The target was the transcription regulator TrmB N-terminal domain-containing protein from Natrialbaceae.

Target sequence: MASQSPQGIDVSIPAGLDSAQAKLVYLYVAASGTATPERLCDDLSVKKGTVLSITSTLRDRGHLERTDSGFRLA

Starting nanobody, numbered sequentially along the chain: QVQLVESGGGLVQAEGSLRLSCLVSGDVSLVVFMGWYRQAPGKQREFVARIFIGGTTNYADSVRGRFTISKDNSKKTLYLQMGSLQPEDTAVYYCRLVAERDYWGQGTQVTVSS

This is the structural model for those sequences.
Amino acid sequence: MASQSPQGIDVSIPAGLDSAQAKLVYLYVAASGTATPERLCDDLSVKKGTVLSITSTLRDRGHLERTDSGFRLA
Amino acid sequence: QVQLVESGGGLVQAEGSLRLSCLVSGDVSLVVFMGWYRQAPGKQREFVARIFIGGTTNYADSVRGRFTISKDNSKKTLYLQMGSLQPEDTAVYYCRLVAERDYWGQGTQVTVSS
């Protein structure tokens, strides 16, 4: 009887993320495996400019990497 | 302390309908999505449906068009309306809330008889 966690994603937010929206973006990518800016905007109800700024910051800090299909955890 | 409590499961005949509910007790911040998963005997737990904090939804192909996920934020409740039920929908259905922690309910049994 599986009580479940091996198939789910446990998510640890990196230290130093300082906004709720940055944390949400990180958690989204961790849980979904990949994300596009458009999906982040729609699924999290976050404005495009904020998504672009957050993803740029997360990439600069080594937390996300760009892929052909969007972003994934680095 | 966050807890998820499912209800609404039971026995139903094929082509019938059920509505599952999942009450969230406690306060949780940074919710990314809530969803429903199911596990039939001898099988791995599988994704059924999810609704993101922004309101968008995803469904497994096997339930698209038959199941509808929704939420009522004022009641802190997630719903799964299941229509056109078939015996292969028989499973324990679990509510999941993905936030800073990953929360699961204890599950509710749905049995679809032919």

All structures and binding effects described here were predicted by computation, and none was measured experimentally.

## Candidate 1: G54N

Binder G54, in CDR2, formed a backbone-to-backbone hydrogen bond with target D43. In the prediction, G54N rendered the binder far less sticky toward the target, and the starting sequence remained the parent. No reliable binding pose emerged. Such a close backbone approach may require the small size or conformational freedom of glycine.

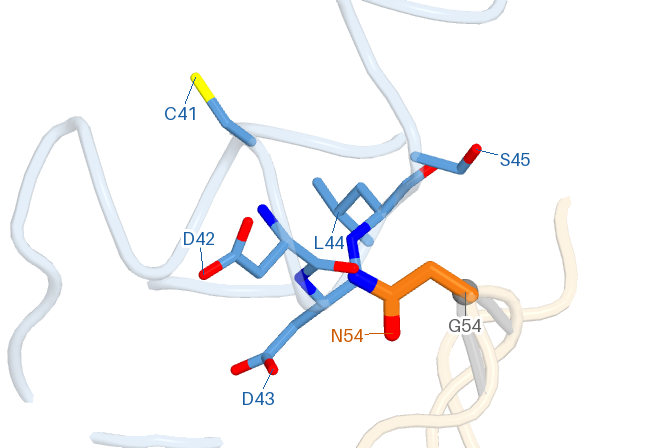
G54N is overlaid on the parent pose near target D42, D43 and L44, with the old side chain gray, the new one orange and target residues blue. These views use one predicted model apiece and draw its polar contacts as dashes; only those that persist from model to model count as bonds in the text.

## Candidate 2: I53A

Binder I53, in CDR2, rested against target L44. According to the structural model, I53A greatly decreased binding, and it was discarded. The binder could not be placed with confidence, plausibly because a methyl group was too short to maintain the hydrophobic contact with the leucine.

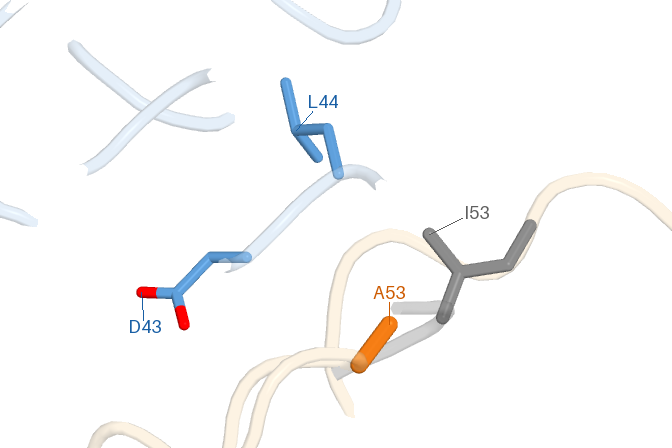
I53A is shown with target D43 and L44.

## Candidate 3: L30P

Binder L30, in CDR1, lay against the helical target residues A20, K23 and L24. Judged against the parent sequence, L30P conferred greatly diminished predicted binding and was rejected. The pose became uncertain. Proline has less reach than leucine and constrains the backbone, and either property could have disrupted this contact.

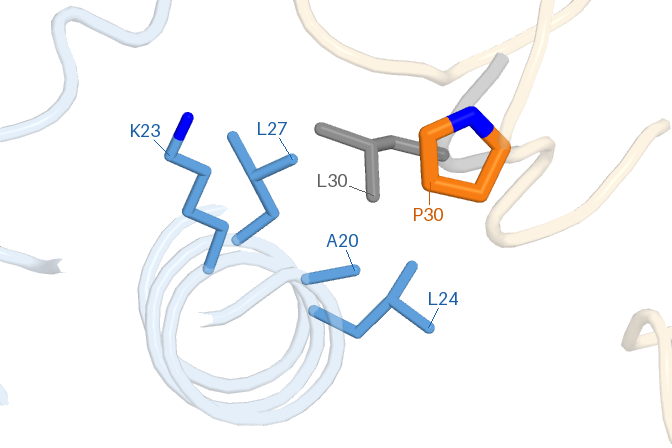
L30P is overlaid on the parent pose beside target A20, K23, L24 and L27.

## Candidate 4: R50Q

Binder R50, in CDR2, had no persistent contact with the target. R50Q was predicted to make the binder stickier, and this candidate became the parent sequence. Q50 also lacked a stable contact, but binder R101 in CDR3 gained a salt bridge to target D10. The benefit was presumably indirect, as the contacts did not reveal how the two changes were linked.

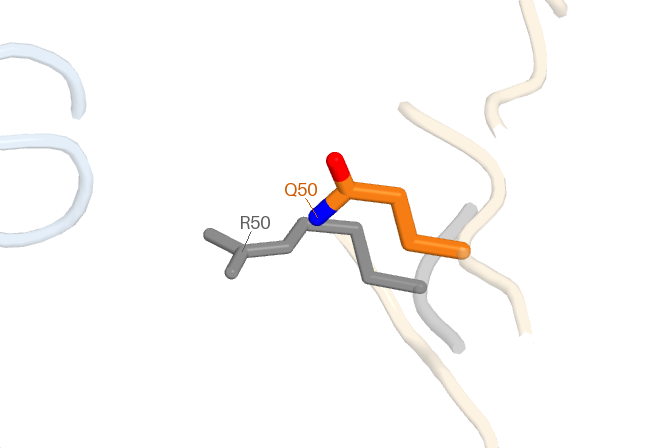
R50Q is shown with no target residue close enough to be drawn.

## Candidate 5: A99P

Binder A99, in CDR3, only grazed target L27. In the model, A99P decreased binding, so alanine was retained. Proline kept the marginal contact, but the salt bridge from binder R101 to target D10 disappeared. A stiffer backbone may have prevented the loop from positioning that arginine.

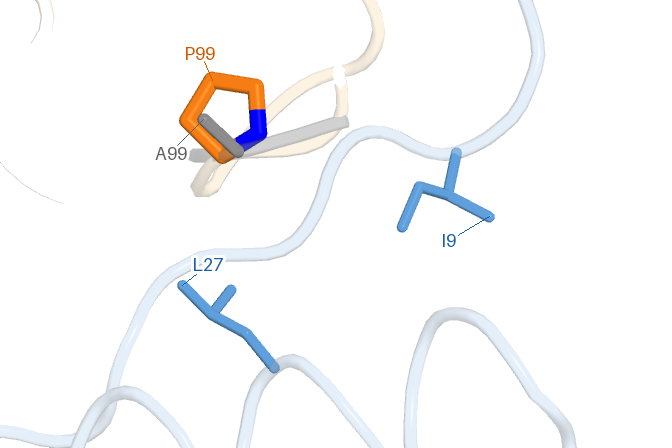
A99P is shown with target I9 and L27.

## Candidate 6: A99L

The same binder alanine, at the edge of target L27, was replaced with leucine. Relative to the parent sequence, A99L conferred much weaker predicted binding and was dropped. L99 merely brushed target I9 and L27, while binder E100 lost its contact with target I13 and binder R101 its salt bridge to target D10. The added bulk probably displaced CDR3 without finding a pocket to fill.

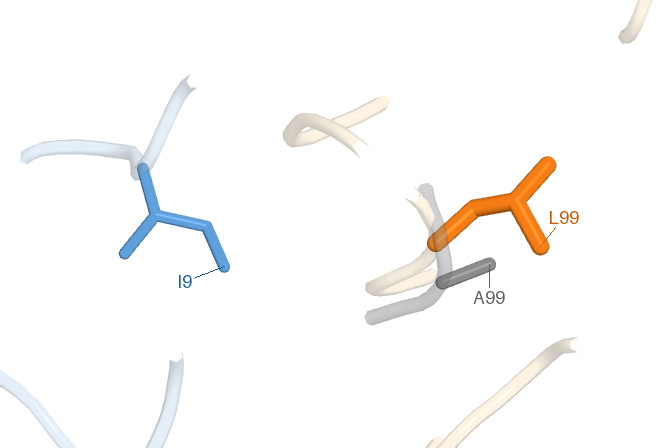
A99L is shown with target I9.

## Candidate 7: F52T

Binder F52, in CDR2, sat against target Y28 and D43. F52T rendered the modelled binder far less sticky and was not kept. No dependable pose was found. A small polar side chain probably could not replace the broad surface that the ring presented to both residues.

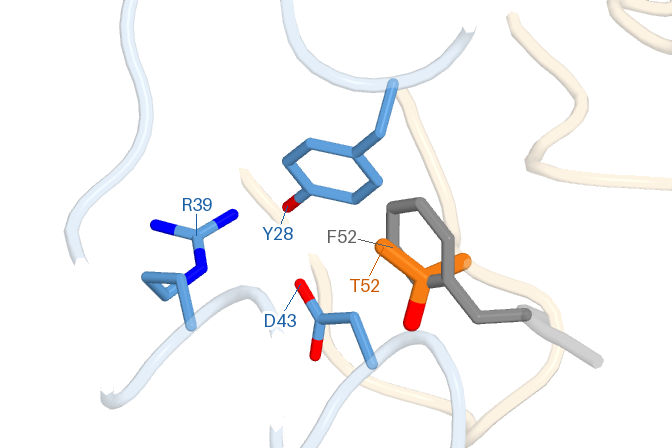
F52T is shown with target Y28, R39 and D43.

## Candidate 8: F33V and D102A

Binder F33, in CDR1, lightly touched target A31, and binder D102, in CDR3, lay against target G8. According to the model, F33V and D102A together decreased binding, and neither was carried forward. V33 had no consistent contact, A102 only skimmed target I9, and binder E100 lost its contact with target I13. Shortening both side chains appeared to thin the interface, although their effects could not be separated.

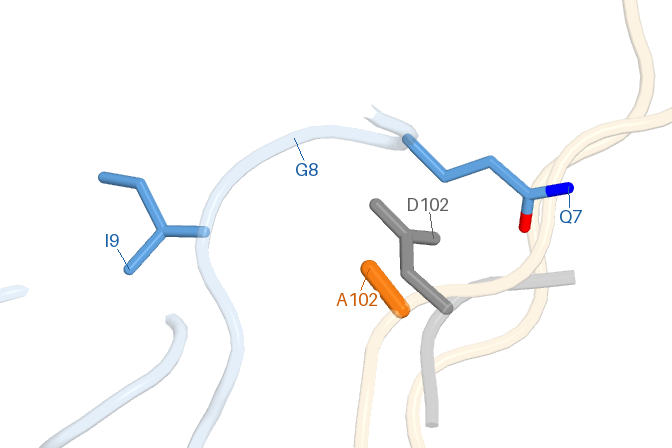
D102A, one of the paired replacements, is shown with target Q7, G8 and I9.

## Candidate 9: F33M

Binder F33, with its slight contact to target A31, was replaced on its own. Judged against the parent sequence, F33M conferred essentially no change in predicted binding, and phenylalanine stayed. M33 brushed target A31 and S32, and binder V98 settled against target A31. A long, flexible nonpolar side chain seemed an adequate substitute at this lightly engaged position.

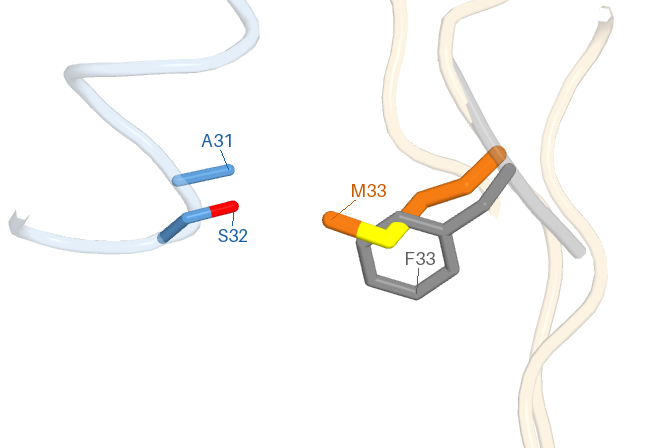
F33M is shown with target A31 and S32.

## Candidate 10: F52M

Binder F52, which contacted target Y28 and D43, was replaced with methionine. In the prediction, F52M left the binder far less sticky, and it was rejected. As with threonine, the pose was unresolved. Hydrophobicity alone therefore seemed insufficient, and the flat, rigid ring was probably important.

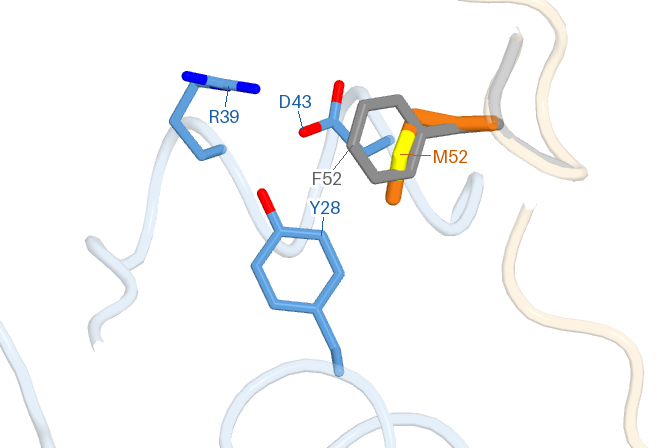
F52M is overlaid on the parent pose near target Y28, R39 and D43.

## Candidate 11: D102L

Binder D102 rested on target G8, in the loop near the target's N terminus. The model indicated that D102L left binding about the same, and it was not adopted. L102 formed a backbone-to-backbone hydrogen bond with target I9 and nestled against target I9 and V11. Leucine suited these nonpolar neighbors, but the new contacts brought no clear net gain, for reasons that were not evident.

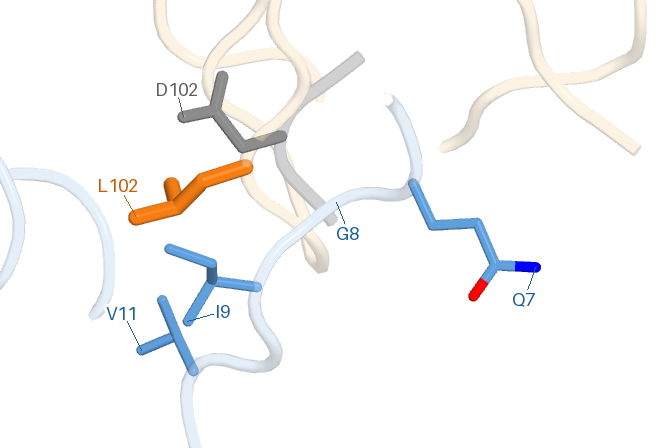
D102L is shown with target Q7, G8, I9 and V11.

## Candidate 12: L30H

In the parent sequence, binder L30 covered target A20, K23, L24 and L27. L30H conferred diminished predicted binding by comparison and was discarded. Histidine kept the contacts with target A20 and L24 but lost those with K23 and L27. Its polar, planar ring probably fitted this largely aliphatic surface less well than leucine.

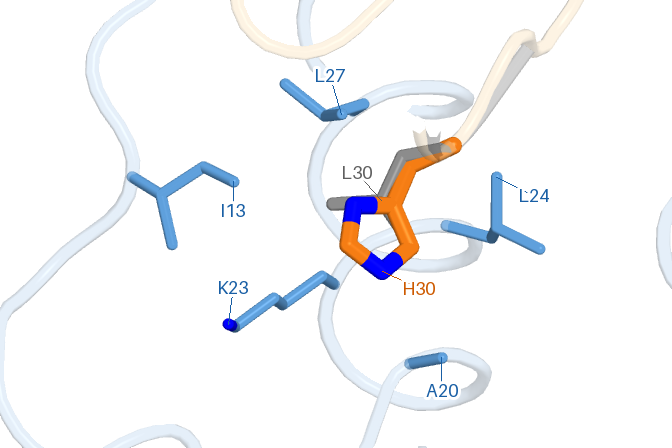
L30H is shown with target I13, A20, K23, L24 and L27.

## Candidate 13: L30Y and G54S

Binder L30 lay on that same helical patch, and binder G54 hydrogen-bonded to the backbone of target D43. Together, L30Y and G54S were predicted to render the binder far less sticky, and the parent sequence was unchanged. Y30 contacted target A20, K23 and L27 but not L24. S54 leaned against target D43 and hydrogen-bonded to the backbone of target D42 and D43.

Elsewhere, binder T56, E100 and R101 lost their contacts with target D42, I13 and D10, respectively. The larger side chains may have unsettled the wider interface, but the loss could not be assigned to either one.

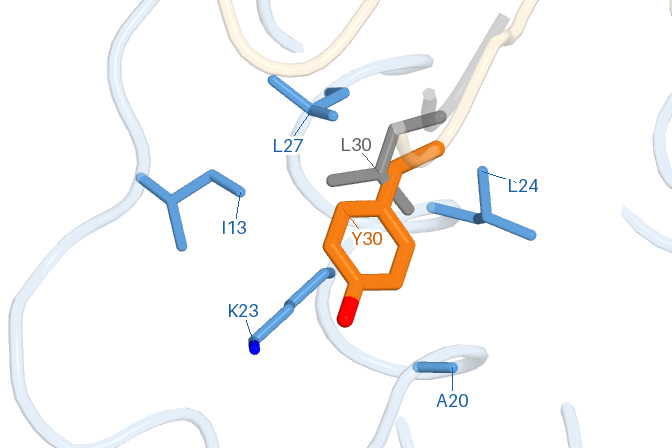
L30Y, one of the paired replacements, is shown with target I13, A20, K23, L24 and L27.

## Candidate 14: V32A and G54K

Binder V32, in CDR1, pressed against target L27 and Y28, while binder G54 made its backbone bond to target D43. According to the model, V32A with G54K sharply decreased binding, and both were dropped. No credible pose remained. Lost hydrophobic contact at position 32 or crowding at position 54 could have been responsible, despite the acidic target residues near the lysine.

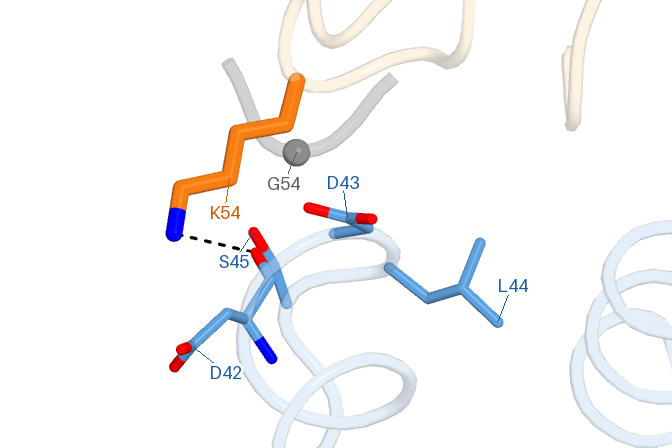
G54K, one of the paired replacements, is shown with target D42, D43, L44 and S45.

## Candidate 15: N58D

Binder N58, in CDR2, made only glancing contact with target R39. Judged against the parent sequence, N58D conferred improved predicted binding, and this candidate became the new parent. D58 formed a salt bridge with target R39. The gain most likely came from placing a complementary charge there with almost no change in size.

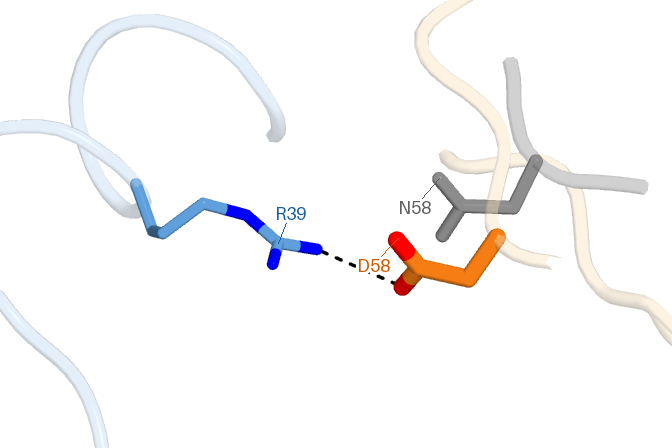
N58D is shown with target R39.

## Candidate 16: V98L and A99G

In CDR3, binder V98 and A99 lightly touched target A31 and L27, respectively. In the prediction, V98L with A99G rendered the binder stickier, and both entered the parent sequence. The pose shifted, with L98 resting against target I9 and G99 still grazing target L27. Binder Y37 gained a contact with target P6, and binder R45 and R96 hydrogen-bonded to the backbone of target P6 and S5, respectively. Binder D102 lost its contact with target G8.

A longer hydrophobic side chain beside a flexible glycine may have let the target's N-terminal loop settle against CDR3 and the framework. Neither replacement was tested alone.

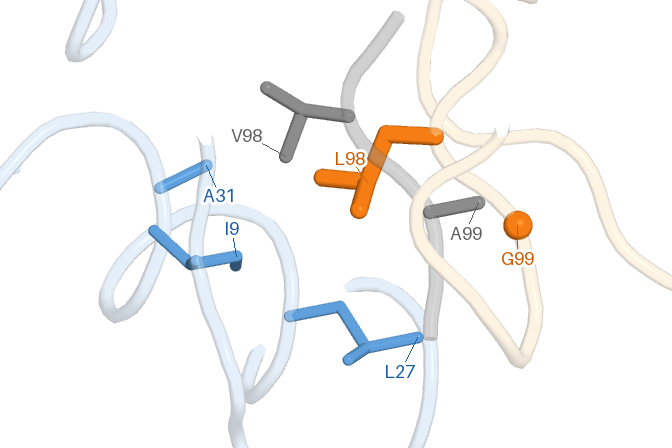
V98L and A99G are shown with target I9, L27 and A31.

## Candidate 17: F33Y

In the shifted pose, binder F33 lay against target Q4 and A31. According to the structural model, F33Y decreased binding, and it was not retained. Y33 only brushed those residues, although binder R45 and D102 gained packing contacts with target P6 and G8, respectively. The added hydroxyl may have been poorly accommodated where nonpolar phenylalanine and, in the earlier pose, methionine were tolerated.

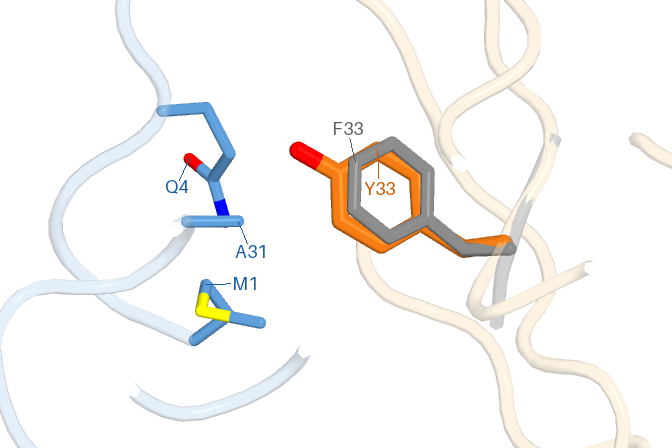
F33Y is shown with target M1, Q4 and A31.

## Resulting design

The best design was candidate 16, which carried R50Q, N58D, V98L and A99G. Its interface was modelled with confidence, and its predicted binding was far better than that of the starting nanobody.

Its sequence was: QVQLVESGGGLVQAEGSLRLSCLVSGDVSLVVFMGWYRQAPGKQREFVAQIFIGGTTDYADSVRGRFTISKDNSKKTLYLQMGSLQPEDTAVYYCRLLGERDYWGQGTQVTVSS

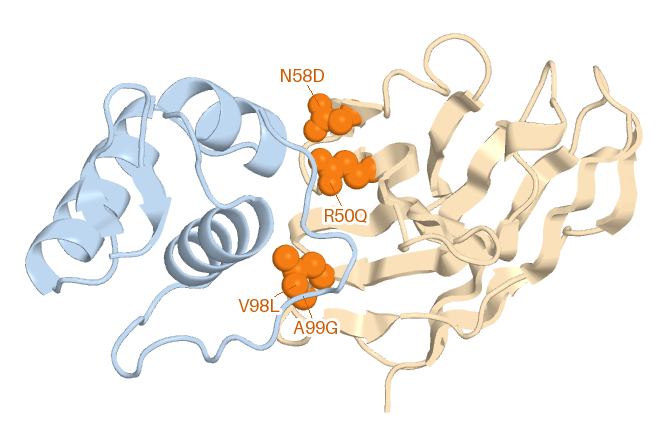
The whole complex is shown with the target pale blue, the binder pale orange and the side chains that differ from the start as orange spheres.

## What the predictions favored

On the target's helices, the predictions favored a close hydrophobic fit. Binder L30 covered target A20, K23 and L24, and binder V32 met target L24, L27 and Y28, although V32 was never replaced alone. CDR2 was best served by an aromatic F52 against target Y28 and D43, a sizable aliphatic I53 against target L44, and glycine at 54 for the backbone bond to target D43. Binder T56 added contacts with target D42 and D43, an acidic residue at 58 complemented target R39, and glutamine was preferred to arginine at 50.

The target's N-terminal loop was engaged best with binder L98 and G99 together, supported by backbone hydrogen bonds from binder R45, R96 and D102 and by packing from framework Y37, F47 and W104. Binder position 33 accepted phenylalanine or methionine, and position 102 aspartate or leucine, with both alternatives tested before the pose shifted.

The predictions disfavored proline or histidine at binder position 30, tyrosine at 33, loss of the ring at 52, truncation at 53, and proline or leucine at 99. Every candidate that added a side chain at 54 was also predicted to bind far more weakly.